Target, cytidylate kinase from Eubacteriales: MIITVGRECGSGGHAIGEALAAHYGIRCYDRHILVSEAKAKGMYDELENFFSEKPMDSLLYSIAINNMEKRNATVLKQFHELITENSFVLIGRCGNYIYKNDEDVTTLFIHSDMDSKIERTMHKQNMDRIKAKELIEYVDSKREAFHKRYTDETWGDARNYQLTVNSSVLGVEQTAEQIIAFIDKKHR

Starting 65-residue minibinder: NSSDSNRPLTPLFLDMQRHPVIRDLQVRFLREVRGVTGTDAELNAIVDGFTYDDSDEFIDEYGLF

Predicted complex (target, then binder):
Amino acid sequence: MIITVGRECGSGGHAIGEALAAHYGIRCYDRHILVSEAKAKGMYDELENFFSEKPMDSLLYSIAINNMEKRNATVLKQFHELITENSFVLIGRCGNYIYKNDEDVTTLFIHSDMDSKIERTMHKQNMDRIKAKELIEYVDSKREAFHKRYTDETWGDARNYQLTVNSSVLGVEQTAEQIIAFIDKKHR
Amino acid sequence: NSSDSNRPLTPLFLDMQRHPVIRDLQVRFLREVRGVTGTDAELNAIVDGFTYDDSDEFIDEYGLF
């Protein structure tokens, strides 16, 4: 059972992913855990650009321009080998694309109304409404660019996910319950 | 060589330092997580000197990506 969770900043998508992982008794992978695992397995230097957008050396960049798509595909294959468990939740990291051909995968994208994202971010980060909105826009712009770079797909496009859901309608907890019902019906 | 703290800042890490709201969070990270005391000017000077590891730890603390 693989569950991938794409998400907008402030949507509660990470909390939903953790709730799904807890419900099924499986591990929830986020950036922090993935970086730790990559370092432990001696794979971090190969995946550093995927985690932190490390620039290539100027000489290597000039040689590799014509092979950019192959390099990105190689990075995604190396990332697919990082997680050796058969069942997990993966937060972000182009998970919907990386695992789209795997058996028993559920690909999710969590979004919310801008006002709901702002209020959640204001509370979580203890900042005013204007700053919270600017943070959301910045983070989601970077997530969009990252996804496009590695997959050539539009981040958050409903066509690229099995389920897209607005978490502001029911809130984080009840949205997670509806996703569980969807997953359970798929496995019947 | 997994302990090289002198790794160059990435384009993402540099861009974060230039964004006003991210900069405010980095100053807060110094005060609230690392317990650094000082004026805003003094803490901003410390953020200007962030290493790769400082920027990486900051991202994880605030769950930004």

The site included target R31, H32 and Y44–P55, and a mostly helical stretch from Q125 to R143. Binder helix 1 reached from target P55 to Y138, helix 2 lay against M127, K131 and L135, and helix 4 met R31 and H32. All structures and outcomes were computed, not measured in experiments. Below, substituted residues belong to the binder and their contact partners to the target.

The first candidate carried L12I, F13H, Y52F and L64A. L12 had touched E53 and K142, F13 had touched S52, Y52 had hydrogen-bonded to Y44 and S52, and the L64 backbone had bonded to R143. It ranked far worse than the start and had no reliable pose. Losing the tyrosine hydroxyl may have contributed.

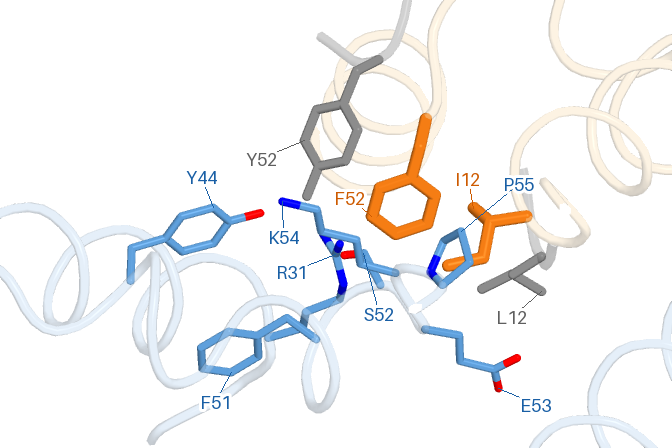
L12I and Y52F overlaid on the earlier pose near target Y44, S52 and E53, with old side chains gray, new ones orange and target residues blue. Each close-up shows one of several predicted models, with close polar atoms joined by dashes; a bond that most other predictions lack is treated as absent in the text.

Candidate 2 combined I22L, D48E and F65L. I22 had rested on Y138 and F65 on V139 and K142, while D48 had no lasting contact. It was predicted to bind much worse. Its placement was uncertain, leaving these conservative changes unexplained.

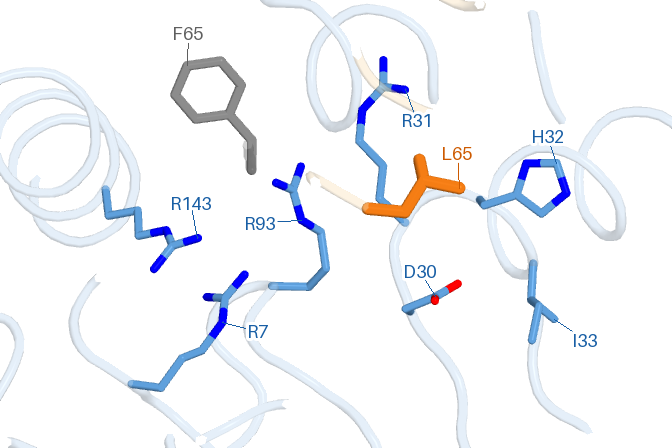
F65L overlaid on the earlier pose near target R7, R31 and R93.

Candidate 3 joined F65L to R28Q and D56N. R28 had hydrogen-bonded to the Q125 and N126 backbones, and D56 had formed a salt bridge with R31. The modelled interface improved, and this became the working design. Q28 kept the Q125 bond, N56 hydrogen-bonded to R31, and L65 lay against R31 with its backbone bonded to target R7 and R93. Binder D4 also paired with K39. The smaller leucine may have let the terminus settle among the arginines, although it had not sufficed in candidate 2.

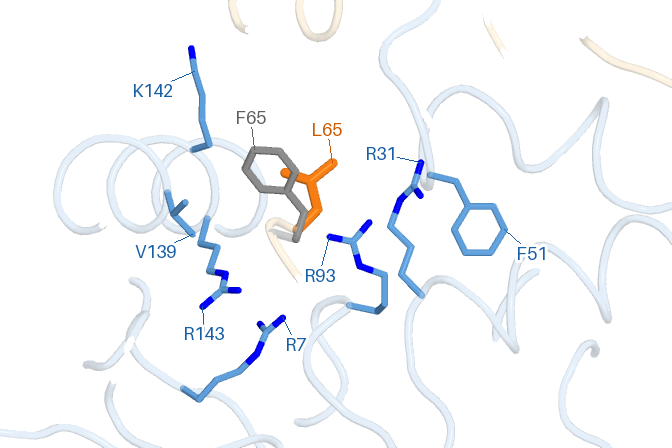
F65L with target R7, R31, R93, V139 and K142.

Next came P11M, L12I and L25V, at residues that had touched P55, E53 and K142, and L135, respectively. The candidate underperformed badly in silico. In a different pose, M11 and I12 made no stable contact and V25 met K131. Isoleucine and valine branch close to the backbone and may have fitted these helical positions poorly.

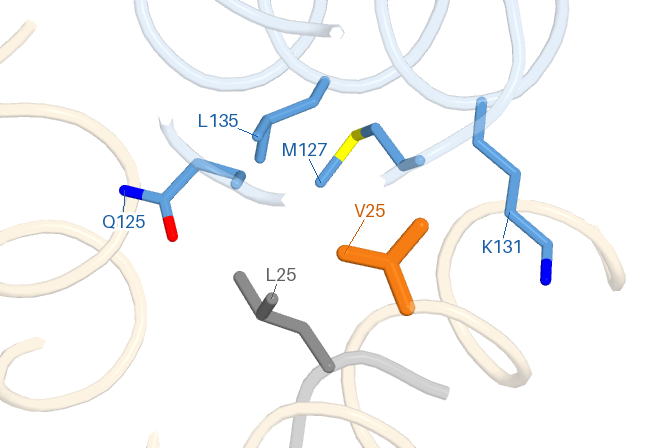
L25V with target M127, K131 and L135.

Candidate 5 introduced F13M, I46E and G63D. F13 had contacted S52, I46 had no persistent partner, and G63 had offered only a backbone bond to R143. It ranked better and became the working design. D63 kept that bond and added salt bridges to target R7 and R143 and a hydrogen bond to H14. M13 only grazed S52, and E46 stayed clear. A carboxylate in this basic pocket was the likeliest benefit, though it was not tested alone.

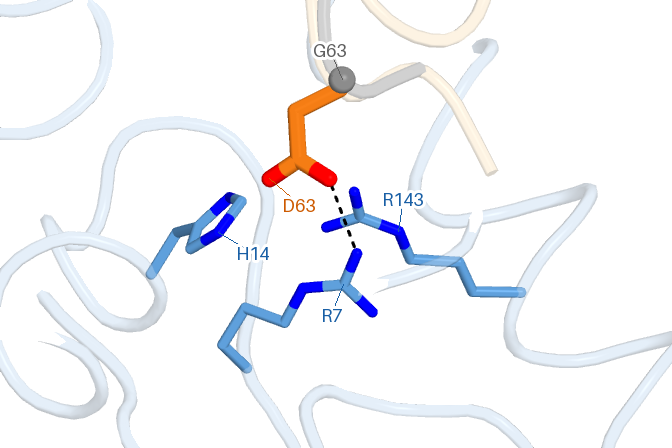
G63D with target R7, H14 and R143.

S5D, I22L, D24E and L43M followed. I22 had touched Y138 and D24 had paired with K131, whereas S5 and L43 had no regular contacts. This candidate was expected to be a stronger binder and became the working design. L22 reached both L135 and Y138, and the longer E24 lay along K131 while keeping the salt bridge. D5 and M43 remained off the interface. Binder V21 and L25 gained contact with M127, suggesting that helix 2 sat more snugly, although binder D63 lost H14.

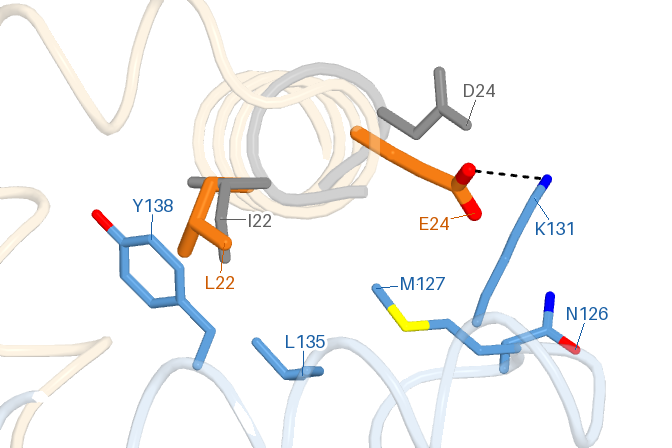
I22L and D24E with target K131, L135 and Y138.

Candidate 7 carried L12R, L22Y and L65I. L12 had touched E53 and K142, L22 had covered L135 and Y138, and L65 now lay on Q125 and L135, bonded backbone to backbone with G10. Predicted binding was far worse, with no dependable pose. Arginine near K142 and a bulky ring at position 22 were both plausible liabilities.

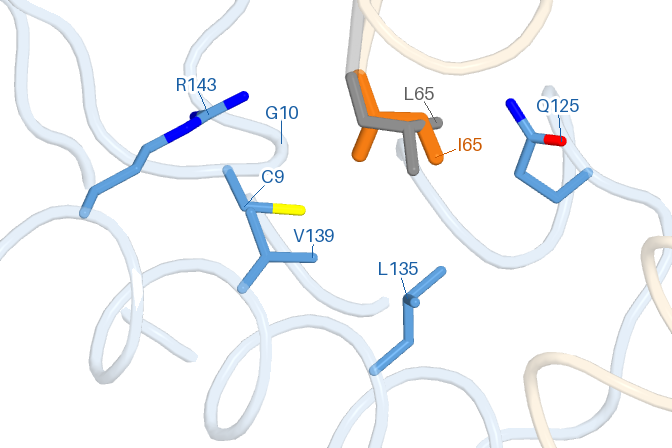
L65I with target G10, Q125 and L135.

In candidate 8, N6D, L22P and N56D changed a residue without stable contacts, the leucine on L135 and Y138, and the asparagine bonded to R31 and Y44. It ranked much worse and could not be placed reliably. Proline probably disrupted helix 2; aspartate at 56 had been compatible with the starting pose.

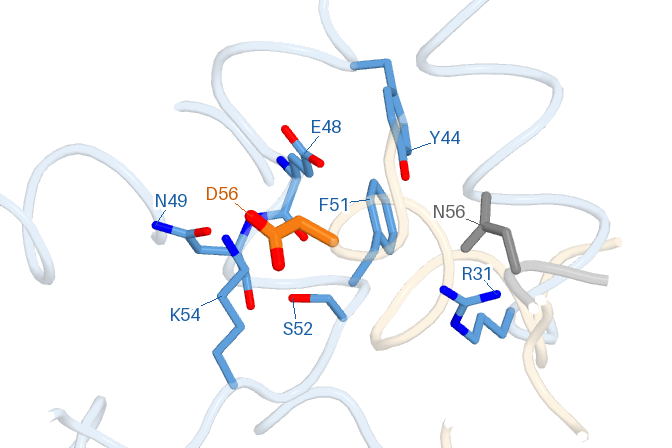
N56D overlaid on the earlier pose near target R31, Y44 and E48.

Candidate 9 combined D15E, Y52G and Y62H. D15 had engaged Y138 and K142, Y52 now hydrogen-bonded to Y44 and E48, and Y62 had rested on Y138 and V139. The modelled interface deteriorated sharply, leaving no well-defined pose. Glycine removed an entire aromatic side chain and may also have loosened helix 4.

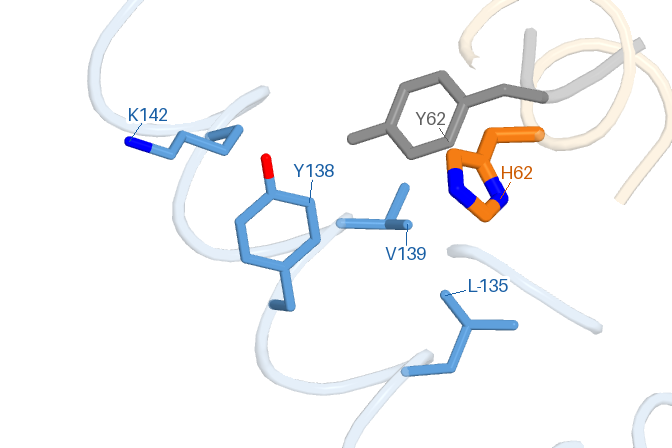
Y62H with target L135, Y138, V139 and K142.

L12W, L25E and N56D came next. L12 had contacted E53 and K142, L25 had lain on Q125, M127 and L135, and N56 had bonded to R31 and Y44. A much weaker binder was expected, and its position was unresolved. Tryptophan may have been too large, and glutamate put a charge against a mostly nonpolar patch.

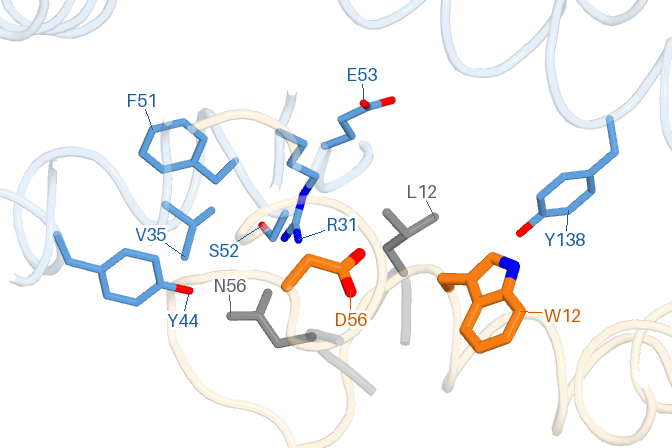
N56D and L12W overlaid on the earlier pose near target R31, Y44 and E53.

Candidate 11 introduced T10S, N56Y and D63E. T10 had touched S52 and K54, N56 had bonded to R31 and Y44, and D63 now formed salt bridges with target R7 and R93. It underperformed by a wide margin in silico. S10 lost its contacts, Y56 leaned on R31 and S52 without hydrogen bonds, and E63 turned to H14 and K124. The longer acid apparently fitted the arginine pair less well.

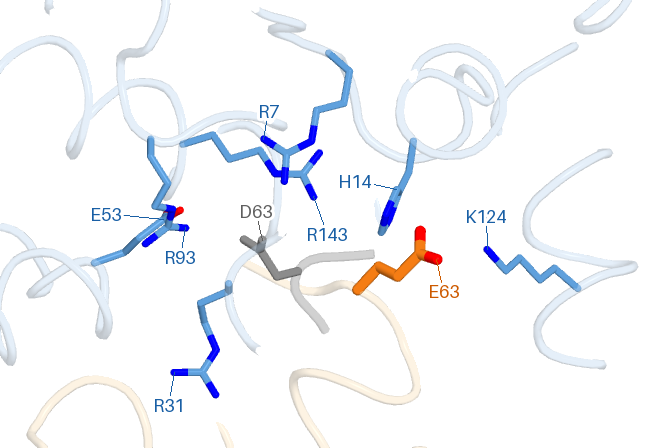
D63E with target R7, H14, R93 and K124.

Candidate 12 carried P11I, Y52A, I59M and Y62F. P11 had touched K54, Y52 had held Y44 and E48, I59 had lain on R31, and Y62 on Y138 and V139. It ranked far worse. I11 gained a backbone bond to E53 and M59 kept R31, but A52 lost contact and F62 moved to Q125. The loss of both tyrosines' interactions probably outweighed the new bond.

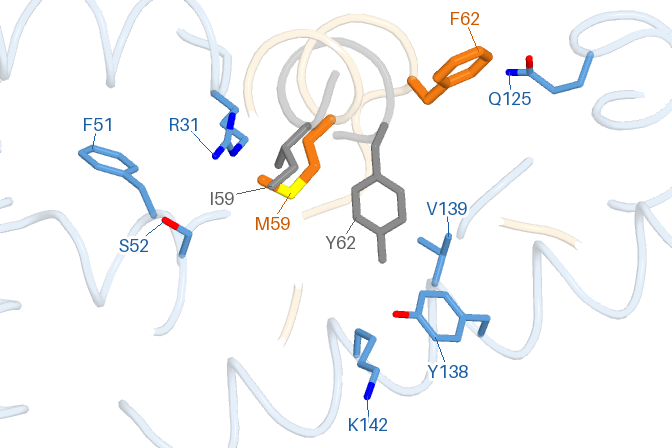
Y62F and I59M with target R31, Q125, Y138 and V139.

D4S, E24R and L65F altered the salt bridges to K39 and K131 and the terminal residue at G10, Q125 and L135. The candidate was predicted to bind worse. S4 lost K39, R24 placed a positive charge beside K131, and F65 returned to V139 and K142. Losing both salt bridges offered a likely explanation.

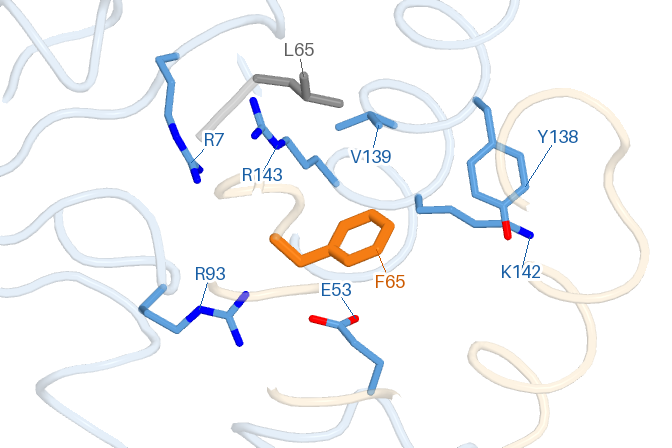
L65F with target R93, V139 and K142, the old binder overlaid on the new pose.

Candidate 14 combined D4N, L12Y, L25F and Y62F. D4 had paired with K39, L12 had touched E53 and K142, L25 had covered Q125, M127 and L135, and Y62 had met Y138 and V139. The modelled interface deteriorated greatly. N4 lost the salt bridge, Y12 exchanged E53 for Y138, and F62 again moved to Q125. F25 kept its partners, but binder V21 lost M127 and L135, perhaps displaced by the larger rings.

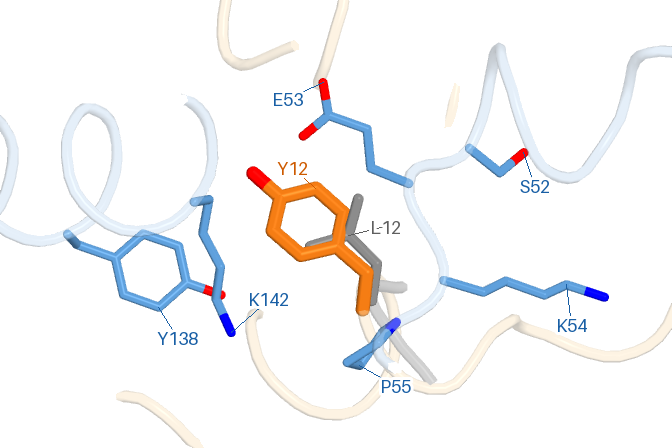
L12Y with target E53, Y138 and K142.

L22Y, I59Q and L64N replaced side chains lying on L135 and Y138, on R31, and on H14, respectively. This candidate was expected to be a far weaker binder. The pose shifted: Y22 bonded to K54 and left L135, Q59 bonded to R31 and S52, and N64 stayed on H14. Binder D15 lost its hydrogen bond to Y138, so the new polar contacts seemed to come at the expense of the existing fit.

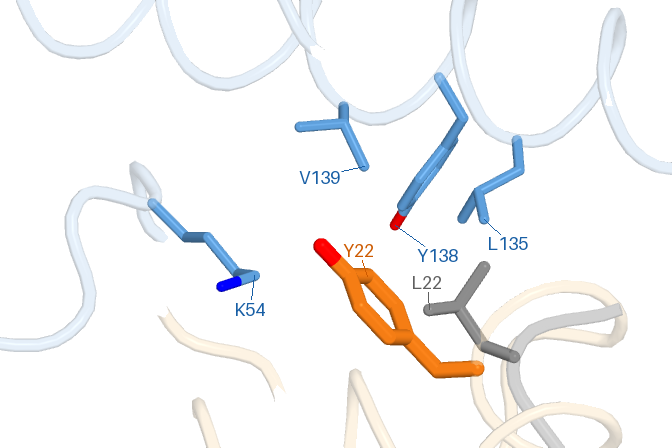
L22Y with target K54, L135 and Y138.

Candidate 16 carried E24D, L25V and L65M. E24 had paired with K131, L25 had touched Q125, M127 and L135, and L65 had met G10, Q125 and L135. It ranked much worse. D24 kept the salt bridge but no longer lay along K131, V25 reached only L135, and M65 had just a backbone bond to R93. Binder Y52 also lost packing against Y44 and E48. The shorter side chains probably loosened the fit of helix 2.

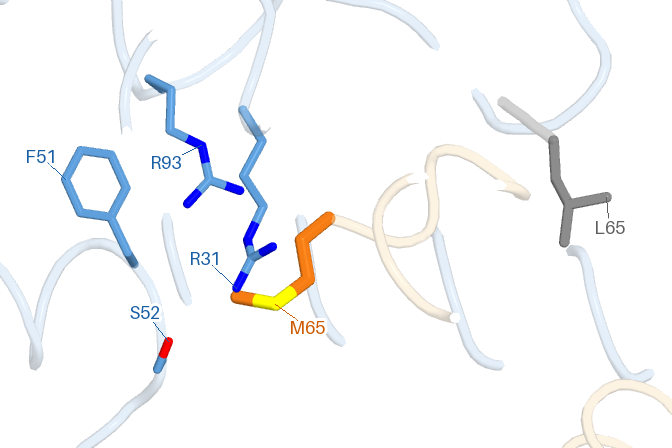
L65M with target R31, S52 and R93, the old binder overlaid on the new pose.

Candidate 6 was the best design overall. It retained R28Q, D56N, F65L, F13M, I46E, G63D, S5D, I22L, D24E and L43M, had a confidently modelled interface, and ranked far better than the start.

Final sequence: NSSDDNRPLTPLMLDMQRHPVLRELQVQFLREVRGVTGTDAEMNAEVDGFTYDDSNEFIDEYDLL

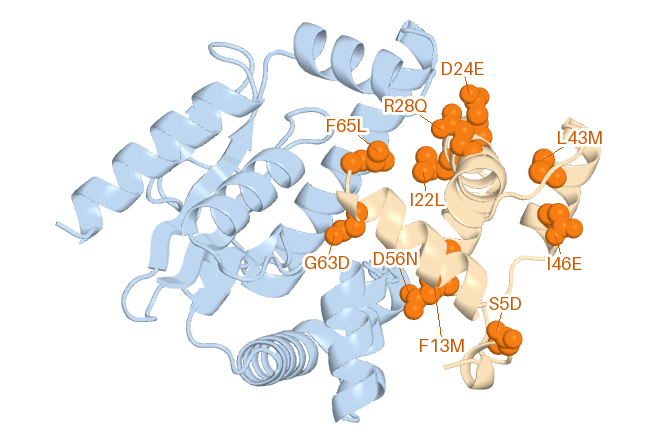
The final complex, with the target pale blue, the binder pale orange and the changed side chains as orange spheres.

Although no substitution was tested alone, the predictions favored medium-sized aliphatic side chains at binder V21, L22 and L25 over target M127, L135 and Y138, with leucine also at binder positions 12 and 65. They favored acids facing the target's basic residues: binder D4 at K39, D15 at K142, E24 at K131, D60 at R31, and the short D63 between target R7 and R93. Binder R7 supplied the opposite charge for target D45 and E48. Binder Y52 and N56 provided hydrogen bonds around target Y44, while binder Y62 covered Y138 and V139. The predictions disfavored candidates that replaced either tyrosine or L12, put proline or tyrosine at 22, shortened, enlarged or charged L25, or placed a positive charge beside target K131.